Designing a minibinder against a release factor domain

A tryptophan, the second of an adjacent pair near the end of the target chain, marks a site built from a helix, several strands and nearby loops. The target is a prokaryotic-type class I peptide chain release factors domain-containing protein from Mycobacteriales, possibly just one domain of it. Every structure and binding outcome here is computed, and none comes from an experiment.

Target sequence: MLQVLHASHNGTLYRHHLQCTADIADLIRESHLETLTSTDGEIDFWFTPSTSPGHQGVNRKATEIFLATTKFSARNVPLLRGRLVLATHTPAGELAGLTDAHMQRISQALTSITWLQSRILDARHARDERSQRRASTAENKKRLEEWWKV

Starting binder: MTLARYALNNYLVEREFGGEREAVEHLEVHARGMDEADFDELIRLAPEEYRGELRRFKRRFLRRRR

Modelled complex:
């Protein structure tokens, strides 16, 4: 069993044990998965590139960990979206579970986010939510117009 | 997931949100453990506009490991 962290859409991190990549897909609720990795190559952030509405909300906690484990600035860090799973891999690239050292580093990453970084991320997150609401409203109106034709 | 895919994903994000130098610098870390076949897969998977840069990286990286 491999220890991973599930970063739920609501911003809570859950310890989870799984066996394979298919289990990651189940947690994320999508079969098309991609990864991004911390700068030192040790922590993998599994996500889906799907643009379905259920996968587009910003995952604040995962984004903070990614910010703190990479060299991106708070202004430039890619906003991670949807449900994520944090794991690692072997030297051969096979899925592996997080060690105690990885868990400690992730905990330290979360506590290392400065007030200024948090303010920048707050502003970016609020801007993204406004953009998402506008897109969803336009899409809903377009769908209702199509139904009127019936 | 393969080593080439891990390396490529991070490289592409670094190229998009950072710059060429930063992307290549981080590739040194993410490419550790890759052999020639892994590099060939990386280059094959990469968008055409980046393949030249990645071929040059491959040559430098593998030469140093000799």

The 66-residue starting binder has no reliable placement on the target. Each step makes swaps in the current lead, the best binder so far, and is compared with it.

Step 1. Should we expect R5F/N10P/R32E to leave binding intact, or change it? Prediction: change it, for the worse. Neither version docks convincingly, so contacts cannot explain the result. Positions 5 and 10 lie in the binder's first helix, which proline may disrupt, and position 32 lies in its second. The starting binder stays the lead.

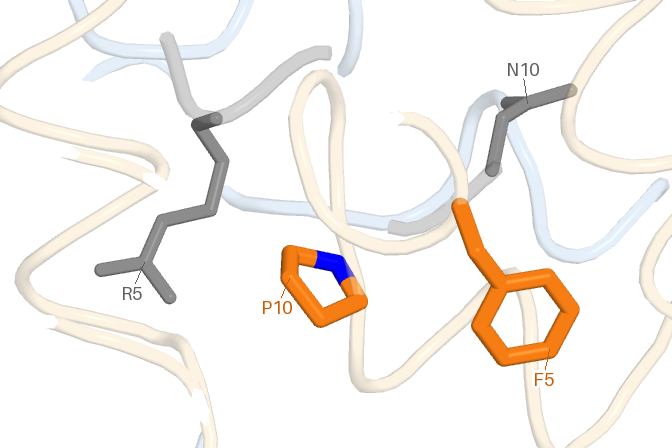
N10P/R5F, with the old binder laid onto the new pose, in the close-up colours of gray for old side chains, orange for new and blue for target residues, though none of those is near enough to draw here. Dashes in these pictures mark polar contacts in a single prediction; only those that persist from model to model count as bonds in the text.

Step 2. Does E14F/G33H give the target a stronger partner than the current lead? Prediction: yes, a stronger one. The binder now has a defined position, with F14 against the target's T70 and F72, and H33, on the second helix, against the target's P91. Both new rings plausibly help by covering loop surface. The pair is carried forward.

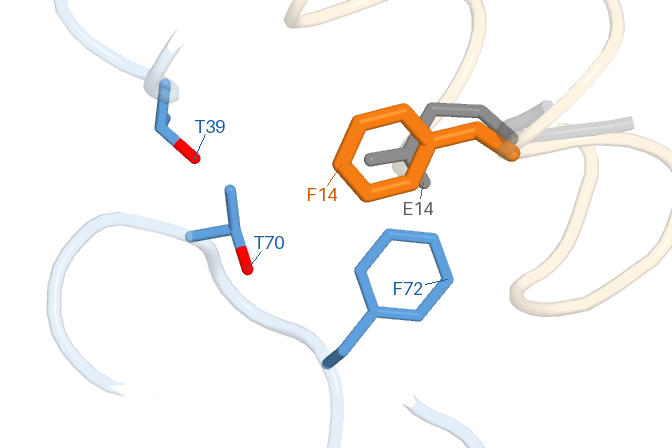
E14F beside target residues T39, T70 and F72.

Step 3. Does Y6R/F14Y/H26N tend to improve or spoil binding? Prediction: it improves it greatly. Binder Y6 lies against the target's T35, D44, H89 and G93. R6 still reaches H89, but forms a salt bridge with D44 and a hydrogen bond to the G93 backbone, as suits a long cation beside an acid. Y14 keeps target F72 and hydrogen-bonds to T39, while N26 only grazes the target's T37 and T39, where H26 rests. Binder N9 also gains a hydrogen bond to target W148, and binder R32 a salt bridge with target E42. The three swaps share the credit and enter the lead.

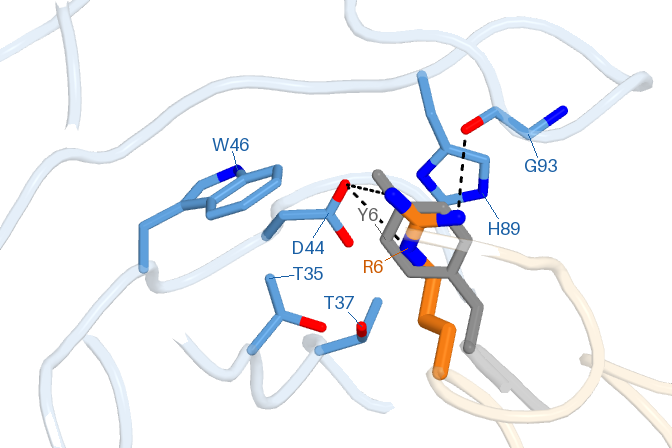
Y6R among target residues T35, D44, H89 and G93.

Step 4. Does the R6S/N10Q/V13W variant gain or lose affinity? Prediction: it loses a great deal. No dependable placement remains. In the lead, N10 hydrogen-bonds to the side chain and backbone of target strand residue T37, and V13 nestles among the target's L36, F72, P78 and W148. Glutamine may be too long, tryptophan too bulky, and serine too short to replace R6 at target D44. The lead stands.

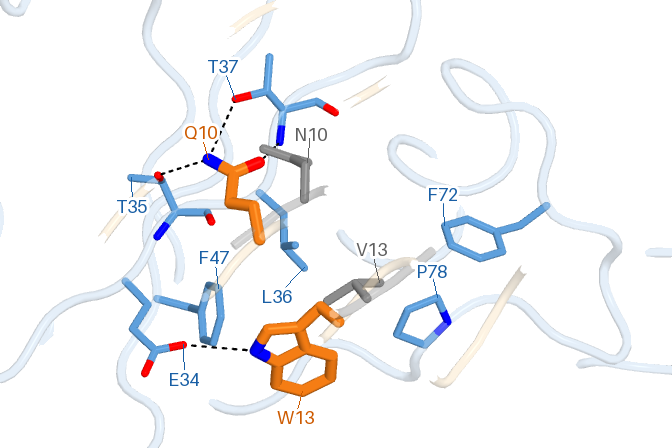
V13W/N10Q near target residues L36, T37, F72 and P78.

Step 5. True or false: R6Y/Y14E/H33F costs the binder some of its binding. Prediction: true, and the cost is large. Y6 regains its earlier neighbours but lacks the salt bridge to target D44 and the bond to G93. E14 still touches target F72 but drops the bond to T39, and F33 meets target P91 as H33 does. Lost polar pairing is a plausible cause. The swaps are discarded.

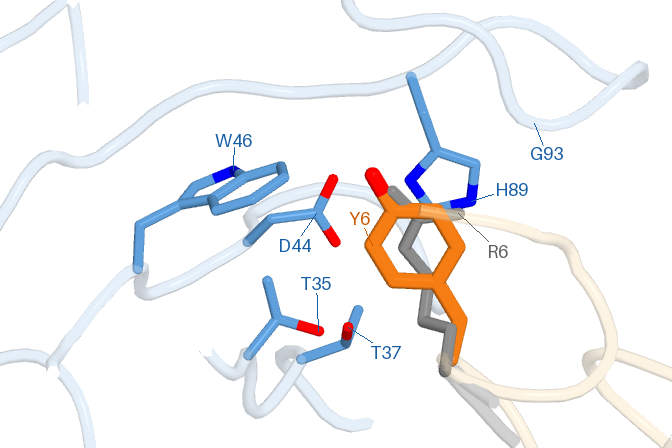
R6Y among target residues T35, D44, H89 and G93.

Step 6. Does binding rise after R6K/Y14E? Prediction: no, it stays about flat. K6 preserves the salt bridge with target D44 and the contact with H89. The bonds to target G93 and T39 go, as does the bridge from binder E25 to target K71. Since Y14E appears here and in step 5, the comparison suggests that the positive charge at position 6 matters more, although H33F may also contribute there. The lead is unchanged.

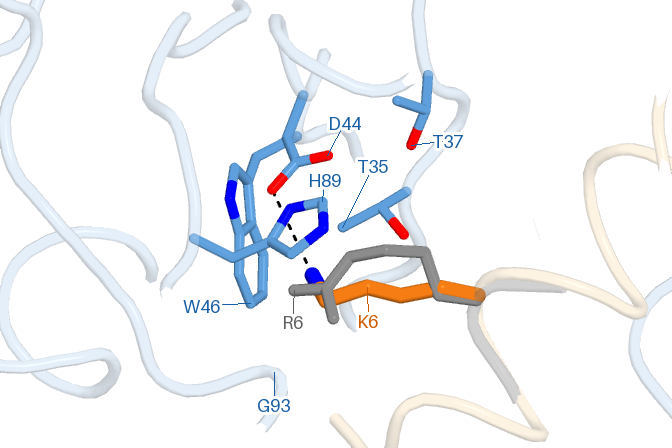
R6K near target residues D44, H89 and G93.

Step 7. Should we expect L3K/N9L/V13K to preserve binding, or change it? Prediction: change it, for the worse. L9 merely touches target E34, whereas N9 hydrogen-bonds to the target's E34, W148 and T35 backbone. K13 loses target F72 and W148 and brings a charge to a nonpolar patch. Either change could be costly. K3 keeps target A92 but loses G93. None is kept.

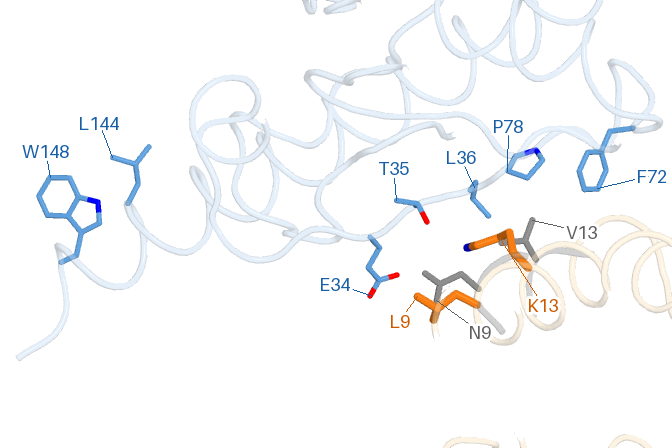
V13K/N9L near target residues E34, L36, F72 and W148.

Step 8. Does F17Y/N26S make a stronger partner for the target? Prediction: no, a weaker one. Binder F17 spans the target's loop residues F72 and P78 and helix residues N140 and L144. Y17 reaches only the loop pair, perhaps because its hydroxyl shifts the ring. S26 loses even the faint contacts of N26. The lead holds.

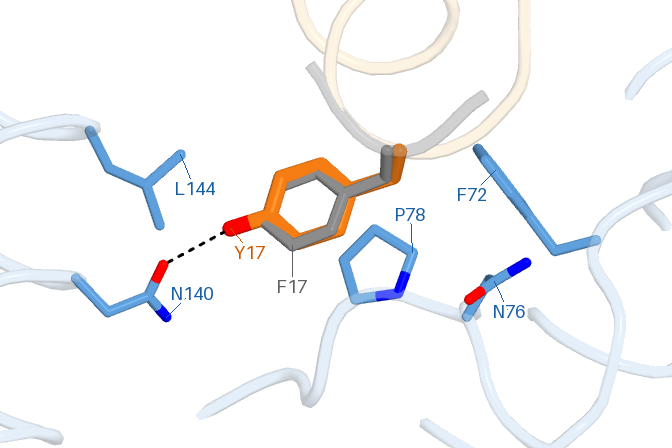
F17Y near target residues F72, P78, N140 and L144.

Step 9. Is R5M/N10V likely to improve or spoil binding? Prediction: it spoils it badly. The binder no longer settles in a credible position. Methionine cannot replace the salt bridge from binder R5 to target E34, and valine has no side-chain group to hydrogen-bond with target T37. Either loss might unseat the helix, and both swaps are dropped.

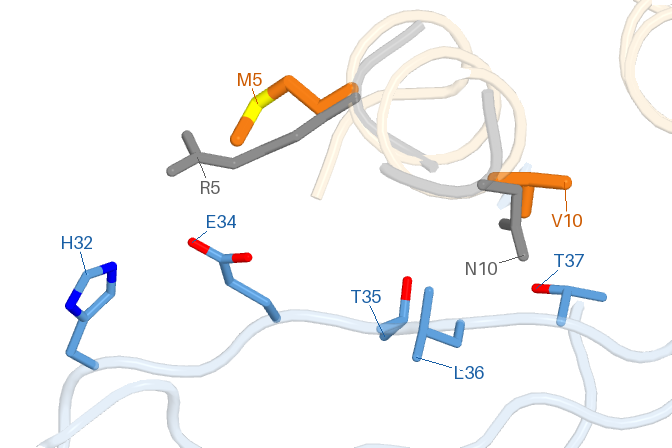
N10V/R5M beside target residues E34, T35, L36 and T37.

Step 10. Does R5Y/E25Q gain or lose affinity? Prediction: it loses heavily. Y5 touches and hydrogen-bonds to target E34, but without arginine's charge. Q25, on the second helix, only brushes target K71, with which E25 forms a salt bridge. That bridge also disappears in step 6 at no net cost, which points tentatively to position 5. The lead stays.

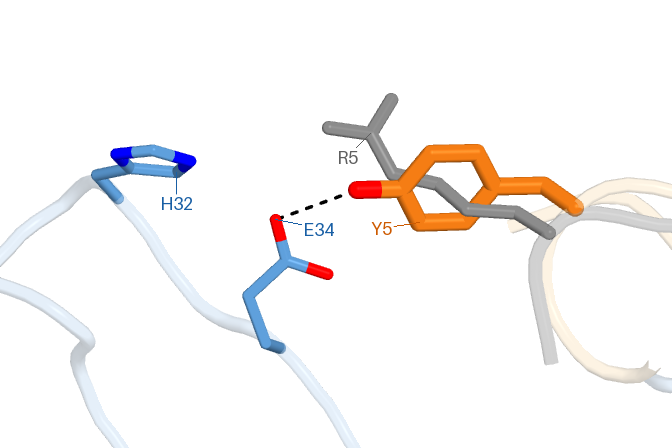
R5Y beside target residues H32 and E34.

Step 11. True or false: R5L/V13I gives up some binding. Prediction: true, a great deal. The placement becomes uncertain. L5 cannot pair with target E34, and isoleucine's extra carbon may crowd the space by target L36 and F72. With R5 removed too, this is no clean test of size at position 13. Neither swap is retained.

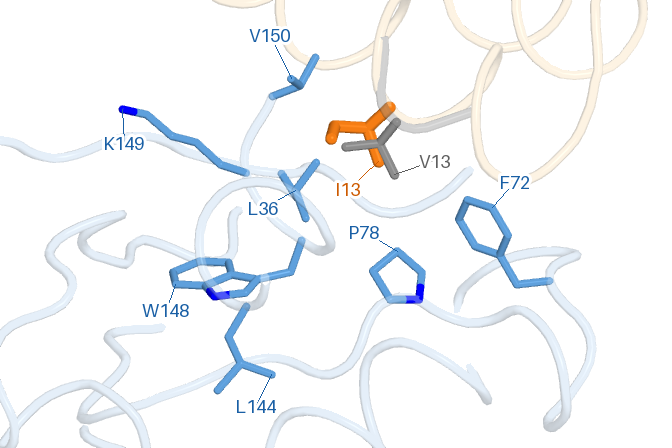
V13I among target residues L36, F72, P78 and W148.

Step 12. Does binding rise after Y14F/E16S? Prediction: no, it falls sharply. No trustworthy complex emerges. F14 lacks the hydroxyl that bonds to target T39, and S16 cannot form the salt bridge that E16 makes with R143 on the target helix. Step 6 tolerates losing the T39 bond, so E16S or the combination may be responsible. The lead remains.

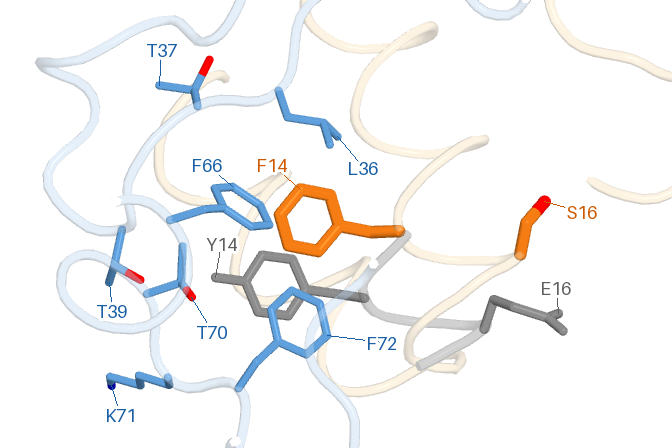
Y14F/E16S near target residues T37, T39, T70 and F72.

Step 13. Should F17E/H30F leave binding intact, or change it? Prediction: change it, for the worse. E17 retains only target F72, losing P78, N140 and L144, and its charge probably suits this largely nonpolar surface poorly. F30, on the second helix, touches target T37 as H30 does, while binder N10 loses a hydrogen bond to T37. The swaps are set aside.

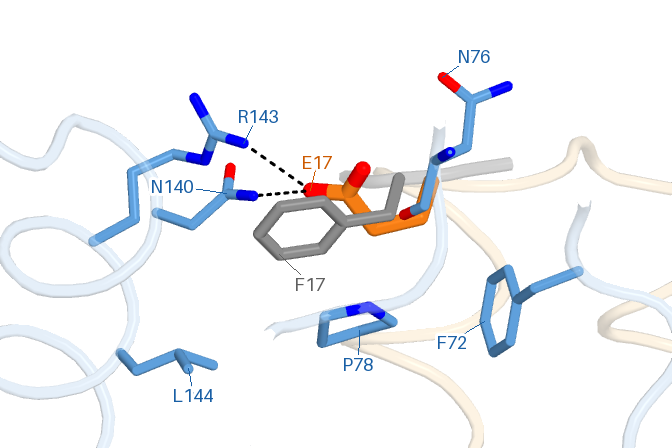
F17E near target residues F72, P78, N140 and L144.

Step 14. Does L3F/E16M/F17W offer the target a stronger partner? Prediction: no, a much weaker one. F3 adds the target's H89 and P91, W17 adds K141, and M16 lies along N140, R143 and L144, with a backbone hydrogen bond to N140. However, the salt bridges from binder E16 to target R143 and from binder R32 to target E42 vanish. The extra bulk apparently does not compensate, though the contacts identify no single cause. The lead is kept.

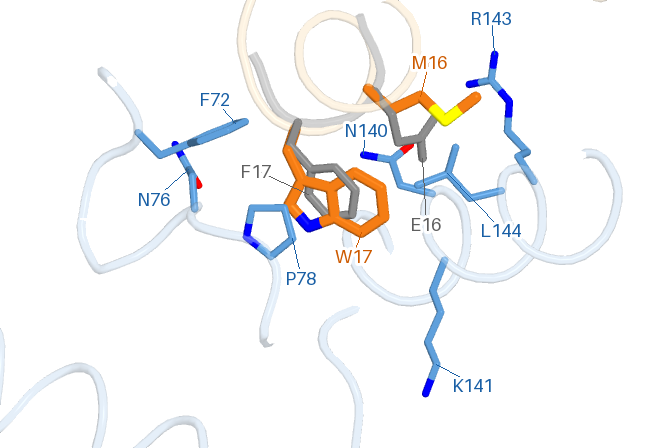
F17W/E16M near target residues F72, N140, K141, R143 and L144.

Step 15. Does L3N/L45M tend to improve or spoil binding? Prediction: it tends to improve it. Near the start of the first helix, L3 rests against the target's A92 and G93, whereas N3 hydrogen-bonds to the backbone of P91. A small amide plausibly suits this loop. Position 45, in the third helix, makes no lasting target contact either way, but M45 could help indirectly. The bridge from binder R32 to target E42 is lost. Both swaps join the lead.

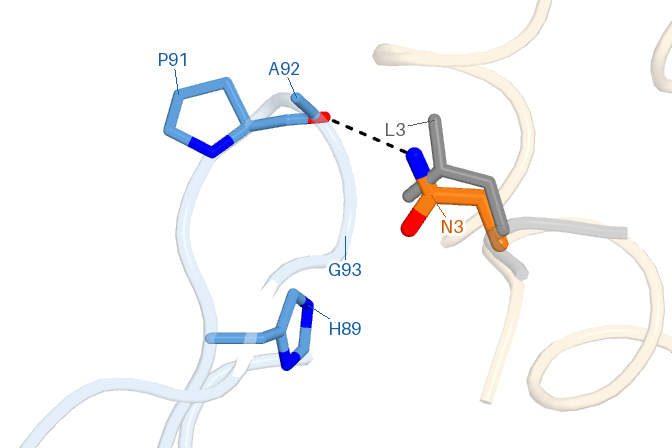
L3N beside target residues H89, P91, A92 and G93.

Step 16. Does N10P/E16F gain or lose affinity? Prediction: it loses a large amount. The binder has no convincing placement. Proline removes the amide that bonds to the backbone of target T37 and may kink the helix, while F16 cannot form a salt bridge with target R143. The lead is unaltered.

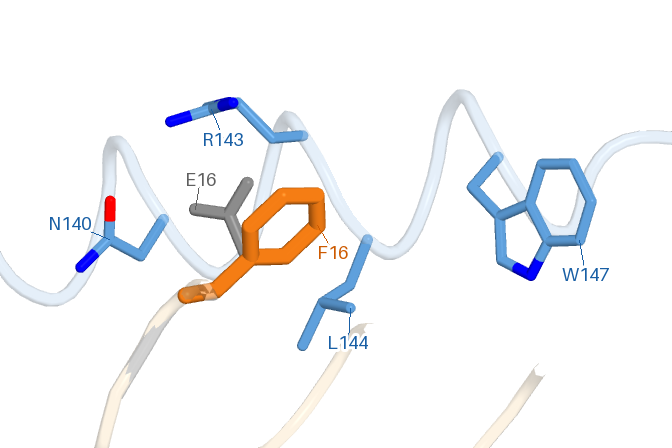
E16F near target residues N140, R143, L144 and W147.

Step 17. True or false: E16R/F17N costs the binder some binding. Prediction: false, binding is roughly retained. R16 leaves the target's R143 and L144 for K149, hydrogen-bonding to its backbone, and N17 keeps only target F72. Binder N9, L12 and V13 rearrange their contacts around the target's W147 and W148. This repacking may offset the losses, so neither E16 nor F17 appears indispensable. The lead stays as it is.

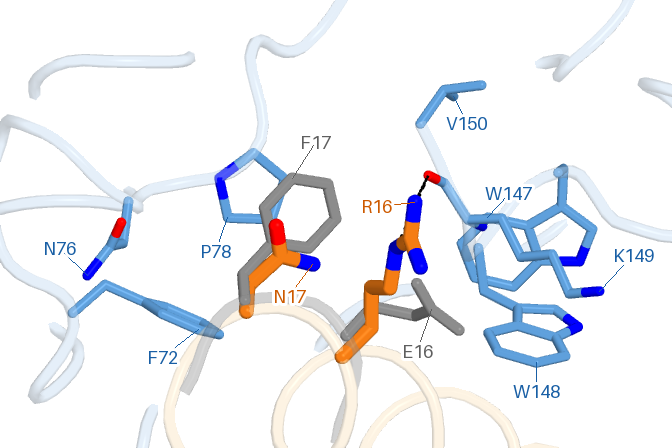
F17N/E16R near target residues F72, W147, W148 and K149.

The overall best is the lead from step 15, which differs from the start by L3N/Y6R/E14Y/H26N/G33H/L45M. It is predicted to bind far better than the start, with a confidently modelled interface.

Final binder: MTNARRALNNYLVYREFGGEREAVENLEVHARHMDEADFDELIRMAPEEYRGELRRFKRRFLRRRR

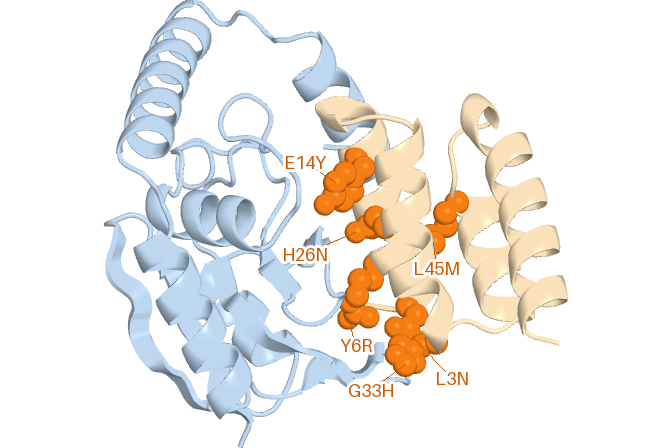
The final complex, with the target pale blue, the binder pale orange and the side chains that differ from the start as orange spheres.

The predictions favor a first helix that meets the target's strands with charged and polar side chains: arginine at position 5 for E34, arginine or lysine at 6 for D44, asparagine at 9 for E34, T35 and W148, and asparagine at 10 for T37. Asparagine at 3 suits the target's P91 loop. Farther along, they favor a compact valine at 13 against target L36 and F72. Tyrosine at 14 serves target T39 and F72, though glutamate is tolerated alongside K6. Glutamate at 16 and phenylalanine at 17 engage the target helix at R143 and L144, with arginine and asparagine together as an alternative. From the second helix, E25 and H33 add contacts with target K71 and P91.

The predictions argue against uncharged residues at 5 or 6, replacing N9 or N10, bulk or charge at 13, and adding large nonpolar side chains just to touch more surface. Because every step combines swaps, each single-position preference remains an inference.